# Designing an antibody Fv against a Hymenobacter KTSC domain-containing protein

Sequence of the target, a KTSC domain-containing protein from Hymenobacter: MPYSLQTFQSIPFEQQVTVVWNEGKYIATRYEEEDTVGLYHMDGGFFVELYYDSYQNKMVERTNSFSDPEGLEDYTPYVKLNDLM

Starting Fv, with heavy (HC) and light (LC) chains each numbered sequentially: VH: EVQLQESGPSLVKPSQTLSLTCSVTGDSIRRYNWSWIRKFPGNKLEYMGYILDDRLKDYHPSLKSRISITRDTSKNQYYLQLNSVTTEDTATYYCARRPFKYWGQGTSVTVSS VL: DIVLTQSPATLSVTPGDSVSLSCRASQSVGTLVHWYQQKSHESPRLLIKYASELESGIPSRFSGSGSGTDFTLSINSVETEDFGMYFCQQNYLGELTFGGGTKLEIK

Structure prediction before any mutation:
Amino acid sequence: MPYSLQTFQSIPFEQQVTVVWNEGKYIATRYEEEDTVGLYHMDGGFFVELYYDSYQNKMVERTNSFSDPEGLEDYTPYVKLNDLM
Amino acid sequence: EVQLQESGPSLVKPSQTLSLTCSVTGDSIRRYNWSWIRKFPGNKLEYMGYILDDRLKDYHPSLKSRISITRDTSKNQYYLQLNSVTTEDTATYYCARRPFKYWGQGTSVTVSS
Amino acid sequence: DIVLTQSPATLSVTPGDSVSLSCRASQSVGTLVHWYQQKSHESPRLLIKYASELESGIPSRFSGSGSGTDFTLSINSVETEDFGMYFCQQNYLGELTFGGGTKLEIK
Repeated sequence: MPYSLQTFQSIPFEQQVTVVWNEGKYIATRYEEEDTVGLYHMDGGFFVELYYDSYQNKMVERTNSFSDPEGLEDYTPYVKLNDLM
Repeated sequence: EVQLQESGPSLVKPSQTLSLTCSVTGDSIRRYNWSWIRKFPGNKLEYMGYILDDRLKDYHPSLKSRISITRDTSKNQYYLQLNSVTTEDTATYYCARRPFKYWGQGTSVTVSS
Repeated sequence: DIVLTQSPATLSVTPGDSVSLSCRASQSVGTLVHWYQQKSHESPRLLIKYASELESGIPSRFSGSGSGTDFTLSINSVETEDFGMYFCQQNYLGELTFGGGTKLEIK
């Protein structure tokens, strides 16, 4: 069941998390002061970030989805270009 | 074709630590979500937890006090440790990759004196 | 915890019969229910994902339906290789639970 970016953005947050969790190819993690962020590549040709609460519970608190490669800039130290292919 | 294979002891004494290994071929464990699931003798399945990387992992709340999931990316393996086992931990243990299309064959573990 | 209740616990049928297996969730899970078959001495096999999407390589006699709290797995004309355990599983809000299973056995 490959989602387009538009369809993915239209489904509820909880379903977005489950779809990414089941269908996404994990690429990399980046770390922010309050968040751990997981980057995933989706079969529909777009990327999703899952923002995890970094304290006691690693619950996903929000998502960010995009198709523009500019969204990958924060991952340059952690992403091998060959891993995207 | 991703393949997963569990290995470890088939018999563990109560109060000891159960340690299992999942060996993965056909893909890198740096990718995807890798999980442990067990099936009890009454055919009940229990999701135990997952690992994405060393700092991004989580466990079923009933197990958090005694479970640890780790990985060794150089060996393409991930691991289950379950501390302080009792006879209630007797089960078949599976490693699985999300989506749960890819499962190992399962390894039967008995906890008994 | 979201509880999945499967019924019946055991279903005895003759090959060629058509059957329906029920999975009821204790709260709405949208369409985030998946179905597995497990035969003796085998690993679980994914049949249906997202309530109704047939997994690649699964025979078309299997189908799924439902949303919210009520879900059904249907097998049209059961074959001898279909006997075994069937589990539903939900992962709404990242919580993963399995139903108690339905045993499909030969009459």

All structures and binding effects here are computed predictions, not experimental measurements.

## Around target Lys25 and Glu23

Problem: Is the HC Arg31Glu candidate predicted to bind less well than the starting design?

Solution: No, just as well. In CDR-H1, Arg31 rests against target Lys25, pairing two positive charges. Glu keeps the packing, forms a salt bridge and adds a backbone hydrogen bond with target Tyr26, yet these bring no clear benefit.

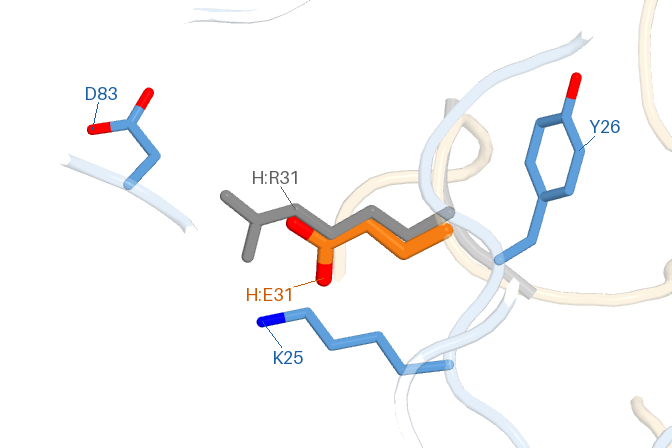
HC Arg31Glu near target Lys25 and Tyr26, with the old side chain gray, the new one orange and target residues blue. Each close-up shows one of several predicted models, with close polar atoms joined by dashes; the text follows the consensus of the predictions, so the two can differ.

Problem: Does LC Tyr50Asp make the modelled association less stable?

Solution: Yes, less stable, with no reliable pose. In CDR-L2, Tyr50 packs against target Val19 and Glu23 and hydrogen-bonds to the latter. Asp lacks the ring and may repel that glutamate.

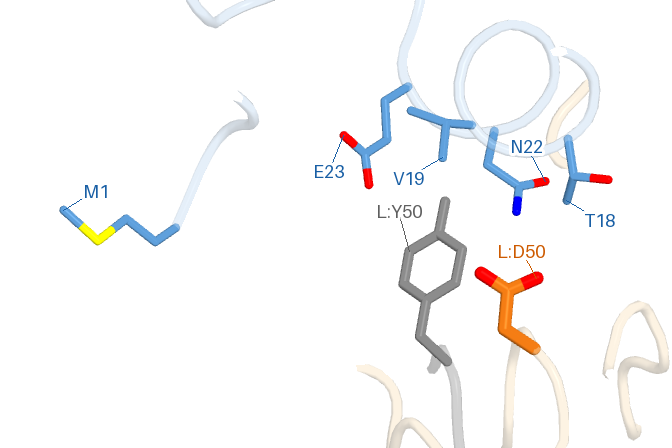
LC Tyr50Asp near target Val19 and Glu23.

Problem: Would LC Glu53Thr be expected to outcompete the best design so far?

Solution: No, plausibly it would lose, and its placement is uncertain. Glu53, in CDR-L2, only grazes target Met1, so the contacts do not explain this.

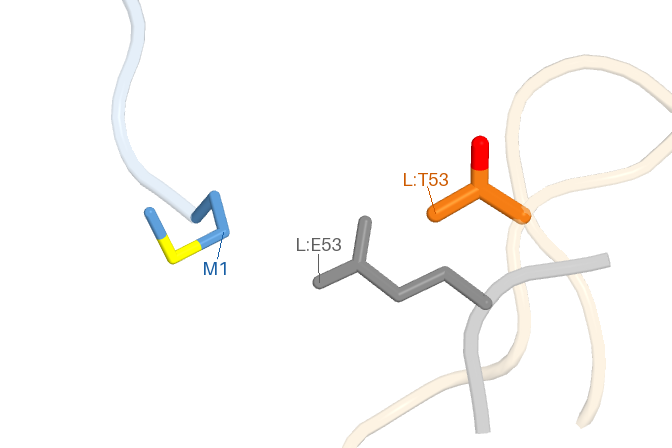
LC Glu53Thr near target Met1.

Problem: Is HC Lys57Ser/LC Tyr50Val a stronger binder in the predictions?

Solution: No, it is weaker and lacks a dependable pose. HC Lys57 hardly reaches target Lys58, whereas Val removes LC Tyr50's ring and hydroxyl. The latter seems the likelier cause, though neither mutation is tested alone.

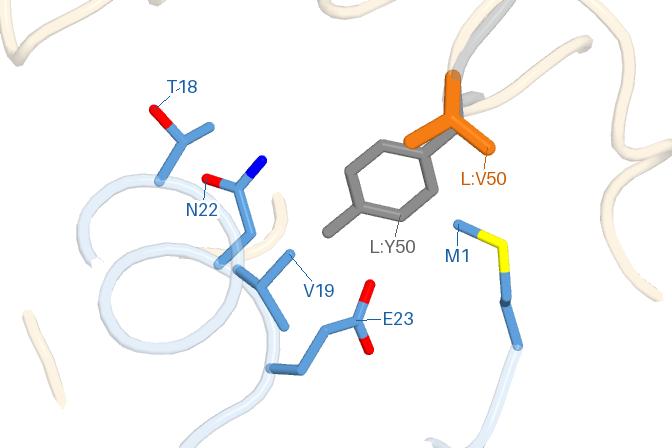
LC Tyr50Val, overlaid on the earlier design's pose, near target Val19 and Glu23.

## The heavy-chain loops

Problem: Is HC Arg55Tyr predicted to bind less well than the best design so far?

Solution: No, just as well. This CDR-H2 position trades packing against target Tyr31 for a backbone hydrogen bond to target Lys58, apparently an even exchange.

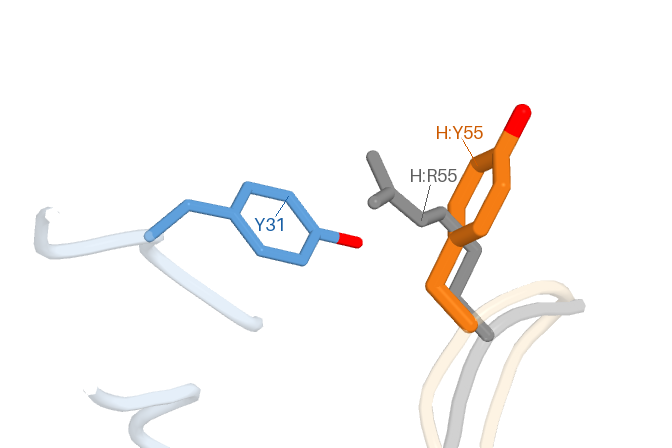
HC Arg55Tyr near target Tyr31.

Problem: Does HC Arg31Ile make the computed association less stable?

Solution: No, stability is about the same. Ile leaves target Lys25 for hydrophobic contact with target Ile27. HC Tyr32 gains a backbone hydrogen bond with target Tyr26, while HC Leu52 loses target Tyr40. HC position 31 appears tolerant.

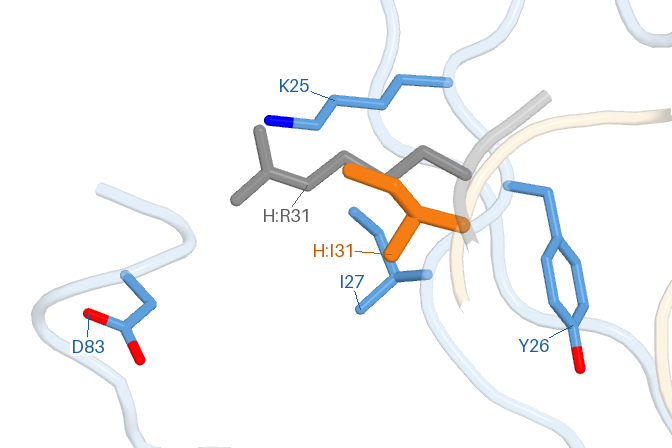
HC Arg31Ile near target Lys25, Tyr26 and Ile27.

Problem: Would HC Arg31Glu/Arg98Gln be expected to outcompete the best design so far?

Solution: Plausibly not; they look evenly matched. Glu31 again forms its salt bridge to target Lys25, though HC Tyr32 stops packing there. In CDR-H3, Arg98 lies against target Trp21, whereas the shorter Gln only brushes it and target Asn22.

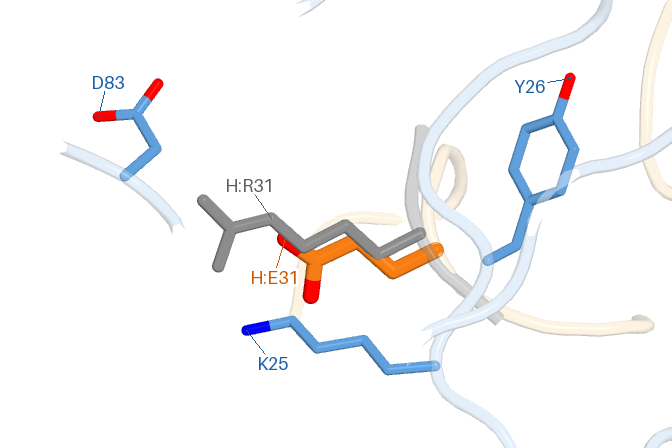
HC Arg31Glu near target Lys25 and Tyr26.

Problem: Is HC Tyr32Pro/LC Leu32Ser modelled as a stronger binder?

Solution: No, it is weaker, and the model cannot place it reliably. HC Tyr32 packs against target Lys25, and LC Leu32 against target Gln15 and Thr18. Both replacements shrink the contact surface, and Pro constrains the backbone, so either could be responsible.

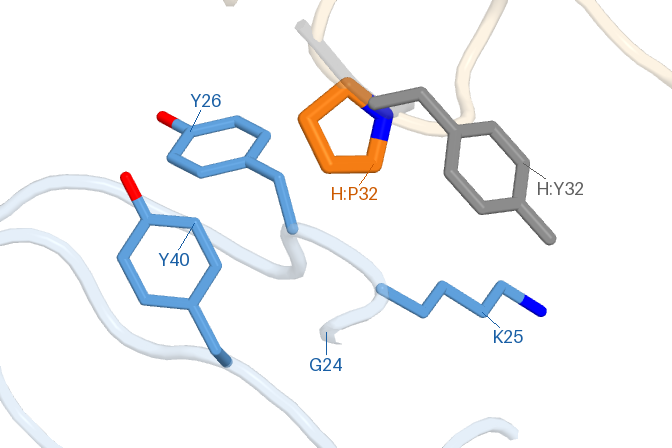
HC Tyr32Pro near target Gly24, Lys25 and Tyr26.

Problem: Is HC Pro99Arg predicted to bind less well than the best design so far?

Solution: Yes, less well, with no trustworthy pose. Pro99 in CDR-H3 sits against Asn22 on the target's helical face, where a long, charged side chain probably lacks room.

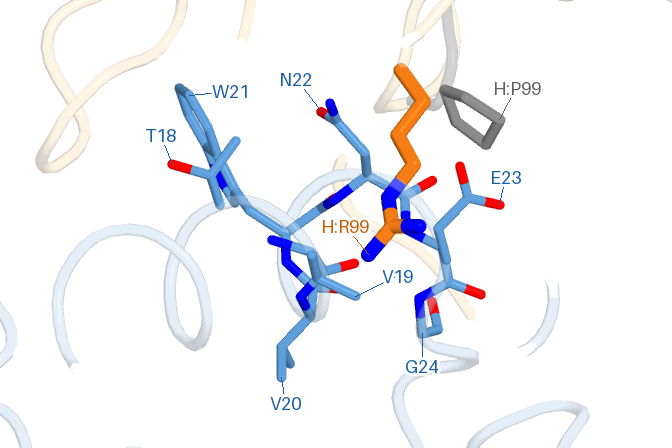
HC Pro99Arg, overlaid on the earlier design's pose, near target Trp21, Asn22 and Glu23.

## The helical face and its flanks

Problem: Does HC Leu56Tyr/LC Tyr50Phe make the modelled association less stable?

Solution: Yes, less stable, and the binding geometry is uncertain. HC Leu56 nestles against target Thr36 and Tyr52, where a ring may be too bulky. Phe keeps the LC ring but loses the hydroxyl suited to bonding with target Glu23. The two effects cannot be separated.

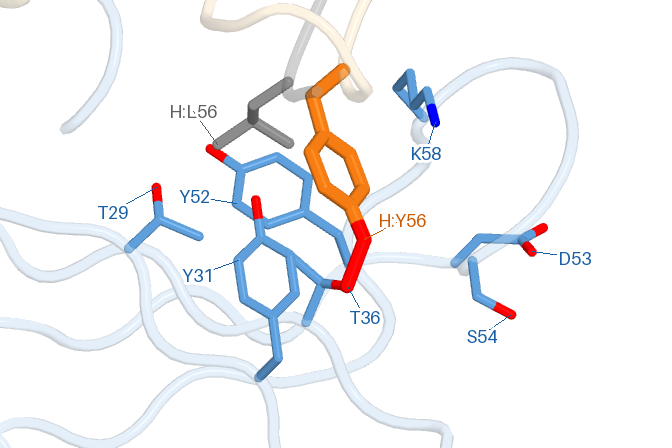
HC Leu56Tyr near target Thr36 and Tyr52.

Problem: Would LC Lys49His/Leu93Gln be expected to outcompete the best design so far?

Solution: No, plausibly it would lose, and no convincing pose emerges. Framework Lys49 forms a salt bridge with target Glu23, which a shorter, mostly neutral His would struggle to keep. Making CDR-L3 Leu93 polar may also disturb its packing against target Glu14.

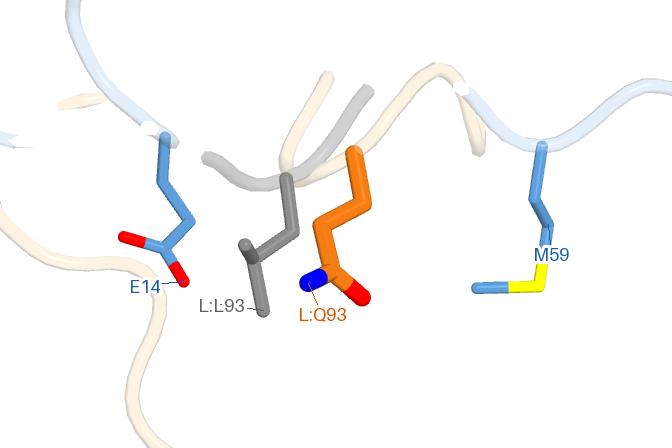
LC Leu93Gln near target Glu14 and Met59.

Problem: Is LC His34Asn predicted to be a stronger binder?

Solution: Yes, stronger, and it becomes the best design so far. His34 in CDR-L1 skims target Asn22, while Asn makes no lasting target contact. HC Arg31 gains a backbone hydrogen bond with target Tyr26, and LC Leu32 gains packing against target Glu14. The smaller residue perhaps helps indirectly, by letting the Fv settle.

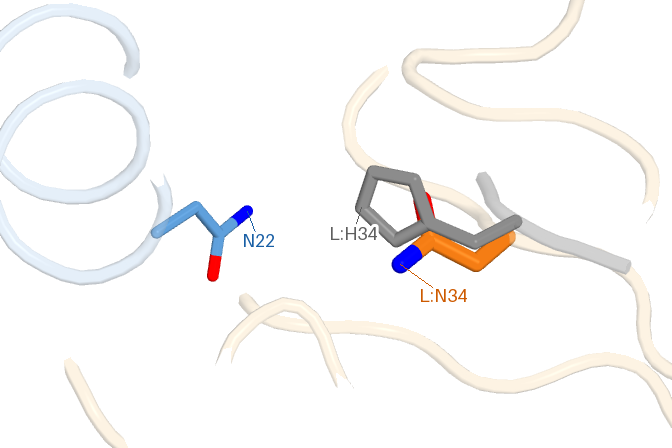
LC His34Asn near target Asn22.

Problem: Is HC Tyr32Leu/LC Thr31Phe predicted to bind less well than the best design so far?

Solution: Yes, far less well, without a credible pose. HC Tyr32 now only lightly touches target Gly24 and Lys25, as LC Thr31 does target Gln15. Such faint contacts do not explain so large a drop.

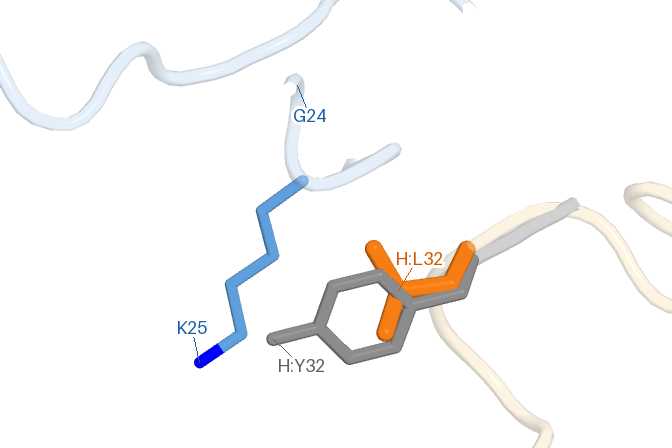
HC Tyr32Leu near target Gly24 and Lys25.

Problem: Does HC Arg31Glu/Pro99Gly make the computed association less stable?

Solution: No, it becomes more stable, and both mutations are kept. Glu31 adds the salt bridge to target Lys25. Gly99 eases off target Asn22, and HC Arg98 now packs there, while HC Leu52 loses target Tyr40. Arg31Glu was neutral earlier, which suggests a benefit from Gly's small size or flexibility, but Gly is never tested alone.

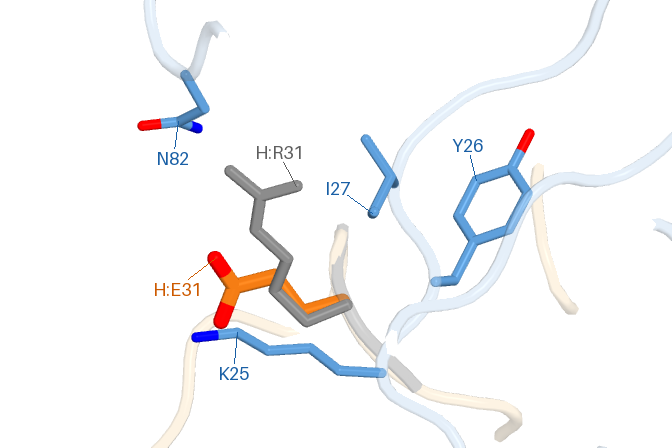
HC Arg31Glu near target Lys25, Tyr26 and Ile27.

## Around target Trp21 and Asn22

Problem: Would HC Asn33Tyr/LC Gly94Met be expected to outcompete the best design so far?

Solution: Yes, plausibly it would, and both mutations carry forward. HC Asn33 scarcely meets target Trp21, whereas Tyr packs against target Trp21 and Tyr40 and hydrogen-bonds to target Tyr40 and Tyr52. LC Gly94 has no steady contact, but Met reaches target Trp21 and Lys58.

Elsewhere, LC Thr31 and Glu53 gain hydrogen bonds to target Gln15 and Tyr3, respectively, while HC Asp53 loses its bonds to target Tyr26 and Thr29. Covering the aromatic patch probably outweighs the losses, though neither mutation can be credited separately.

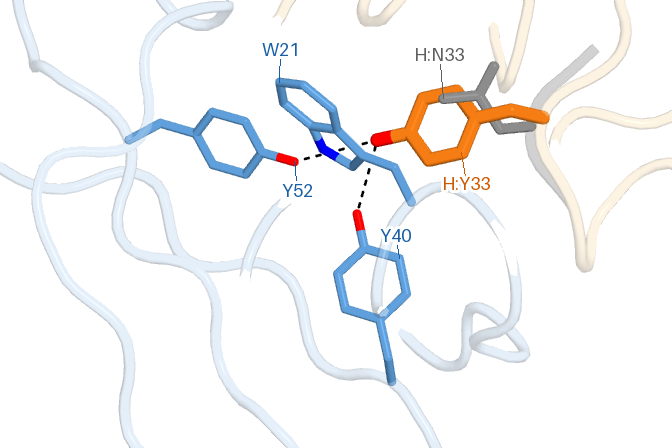
HC Asn33Tyr near target Trp21, Tyr40 and Tyr52.

Problem: Is LC Asn91Asp modelled as a stronger binder?

Solution: No, it binds about as well and is not kept. The similarly shaped Asp preserves this CDR-L3 position's packing and backbone hydrogen bond with target Thr18. Both it and HC Gly99 gain hydrogen bonds to target Asn22, perhaps offset by the cost of burying a charge.

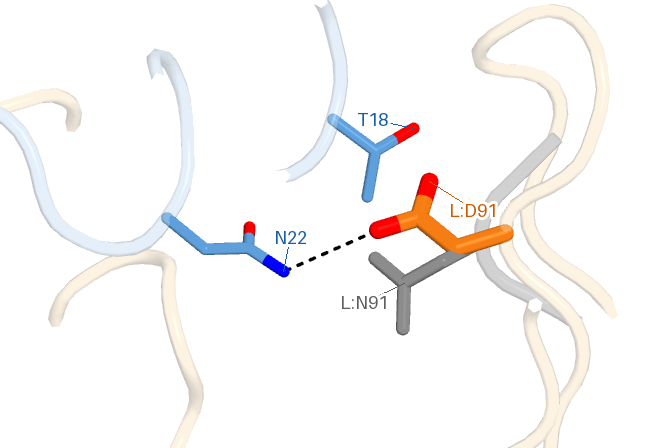
LC Asn91Asp near target Thr18 and Asn22.

Problem: Is HC Lys57Trp/Gly99His predicted to bind less well than the best design so far?

Solution: Yes, far less well. Trp57, like Lys, only grazes target Lys58. His99 packs against target Asn22 and hydrogen-bonds to its backbone, but HC Tyr32 loses target Gly24 and LC Glu53 loses target Tyr3. Bulk at position 99 may shift the Fv, consistent with the Arg result, although Trp could contribute.

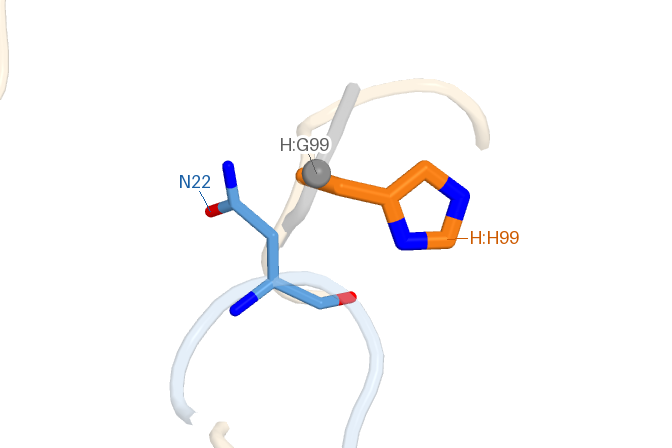
HC Gly99His near target Asn22.

Problem: Does HC Arg98Leu/LC Tyr50Leu make the modelled association less stable?

Solution: Yes, much less stable. HC Leu98 still packs against target Trp21 but gives up Arg's packing and hydrogen bond with target Asn22. LC Leu50 loses target Glu23 and merely brushes target Val19 and its surroundings, while LC Asn91 lets go of target Thr18. Both mutations remove polar anchors, so both may matter.

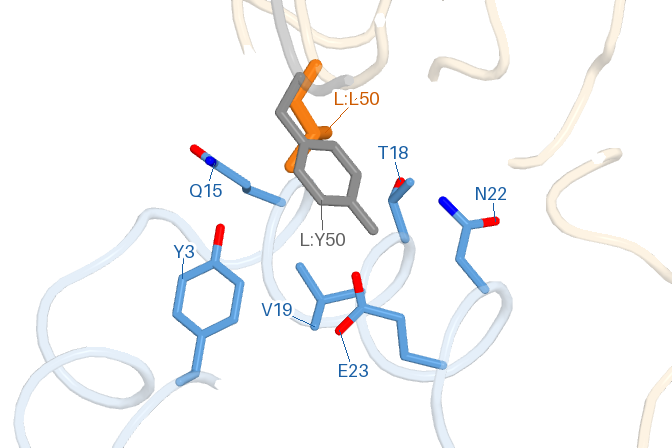
LC Tyr50Leu near target Thr18, Val19 and Glu23.

## What this target wants from a binder

The best design overall combines HC Arg31Glu/Asn33Tyr/Pro99Gly with LC His34Asn/Gly94Met. It is predicted to bind far better than the starting design, with moderate confidence in the interface.

Its sequence: VH: EVQLQESGPSLVKPSQTLSLTCSVTGDSIREYYWSWIRKFPGNKLEYMGYILDDRLKDYHPSLKSRISITRDTSKNQYYLQLNSVTTEDTATYYCARRGFKYWGQGTSVTVSS VL: DIVLTQSPATLSVTPGDSVSLSCRASQSVGTLVNWYQQKSHESPRLLIKYASELESGIPSRFSGSGSGTDFTLSINSVETEDFGMYFCQQNYLMELTFGGGTKLEIK

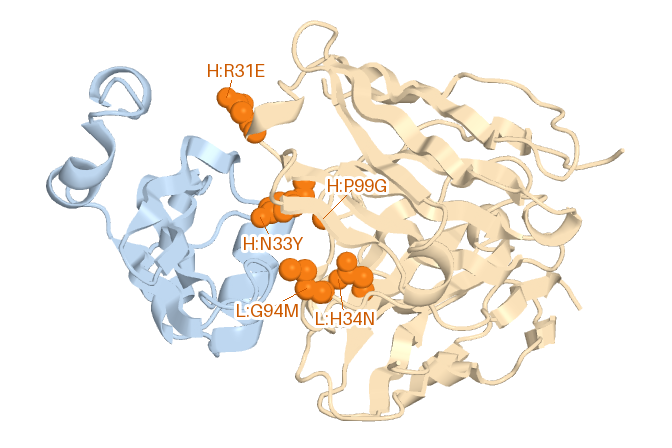
The final complex, with the target pale blue, the binder pale orange and side chains that differ from the start as orange spheres.

The predictions favor covering target Trp21 with large side chains: HC Tyr33, which also hydrogen-bonds to target Tyr40 and Tyr52, together with LC Met94 and HC Arg98. At target Glu23, they favor a positive charge from LC Lys49 and a hydroxyl-bearing ring from LC Tyr50. Every candidate replacing that tyrosine fares worse, though only Asp is tested alone. LC Leu32 and Asn91 supply packing and hydrogen bonding around target Thr18.

Beside target Asn22, the predictions favor smaller residues, Gly at HC 99 and Asn at LC 34. HC positions 31 and 55 tolerate varied chemistry. The models argue against bulk at HC 99 and against acid at LC 50, and they counsel caution in replacing HC Tyr32 or LC Glu53, even where their contacts look faint.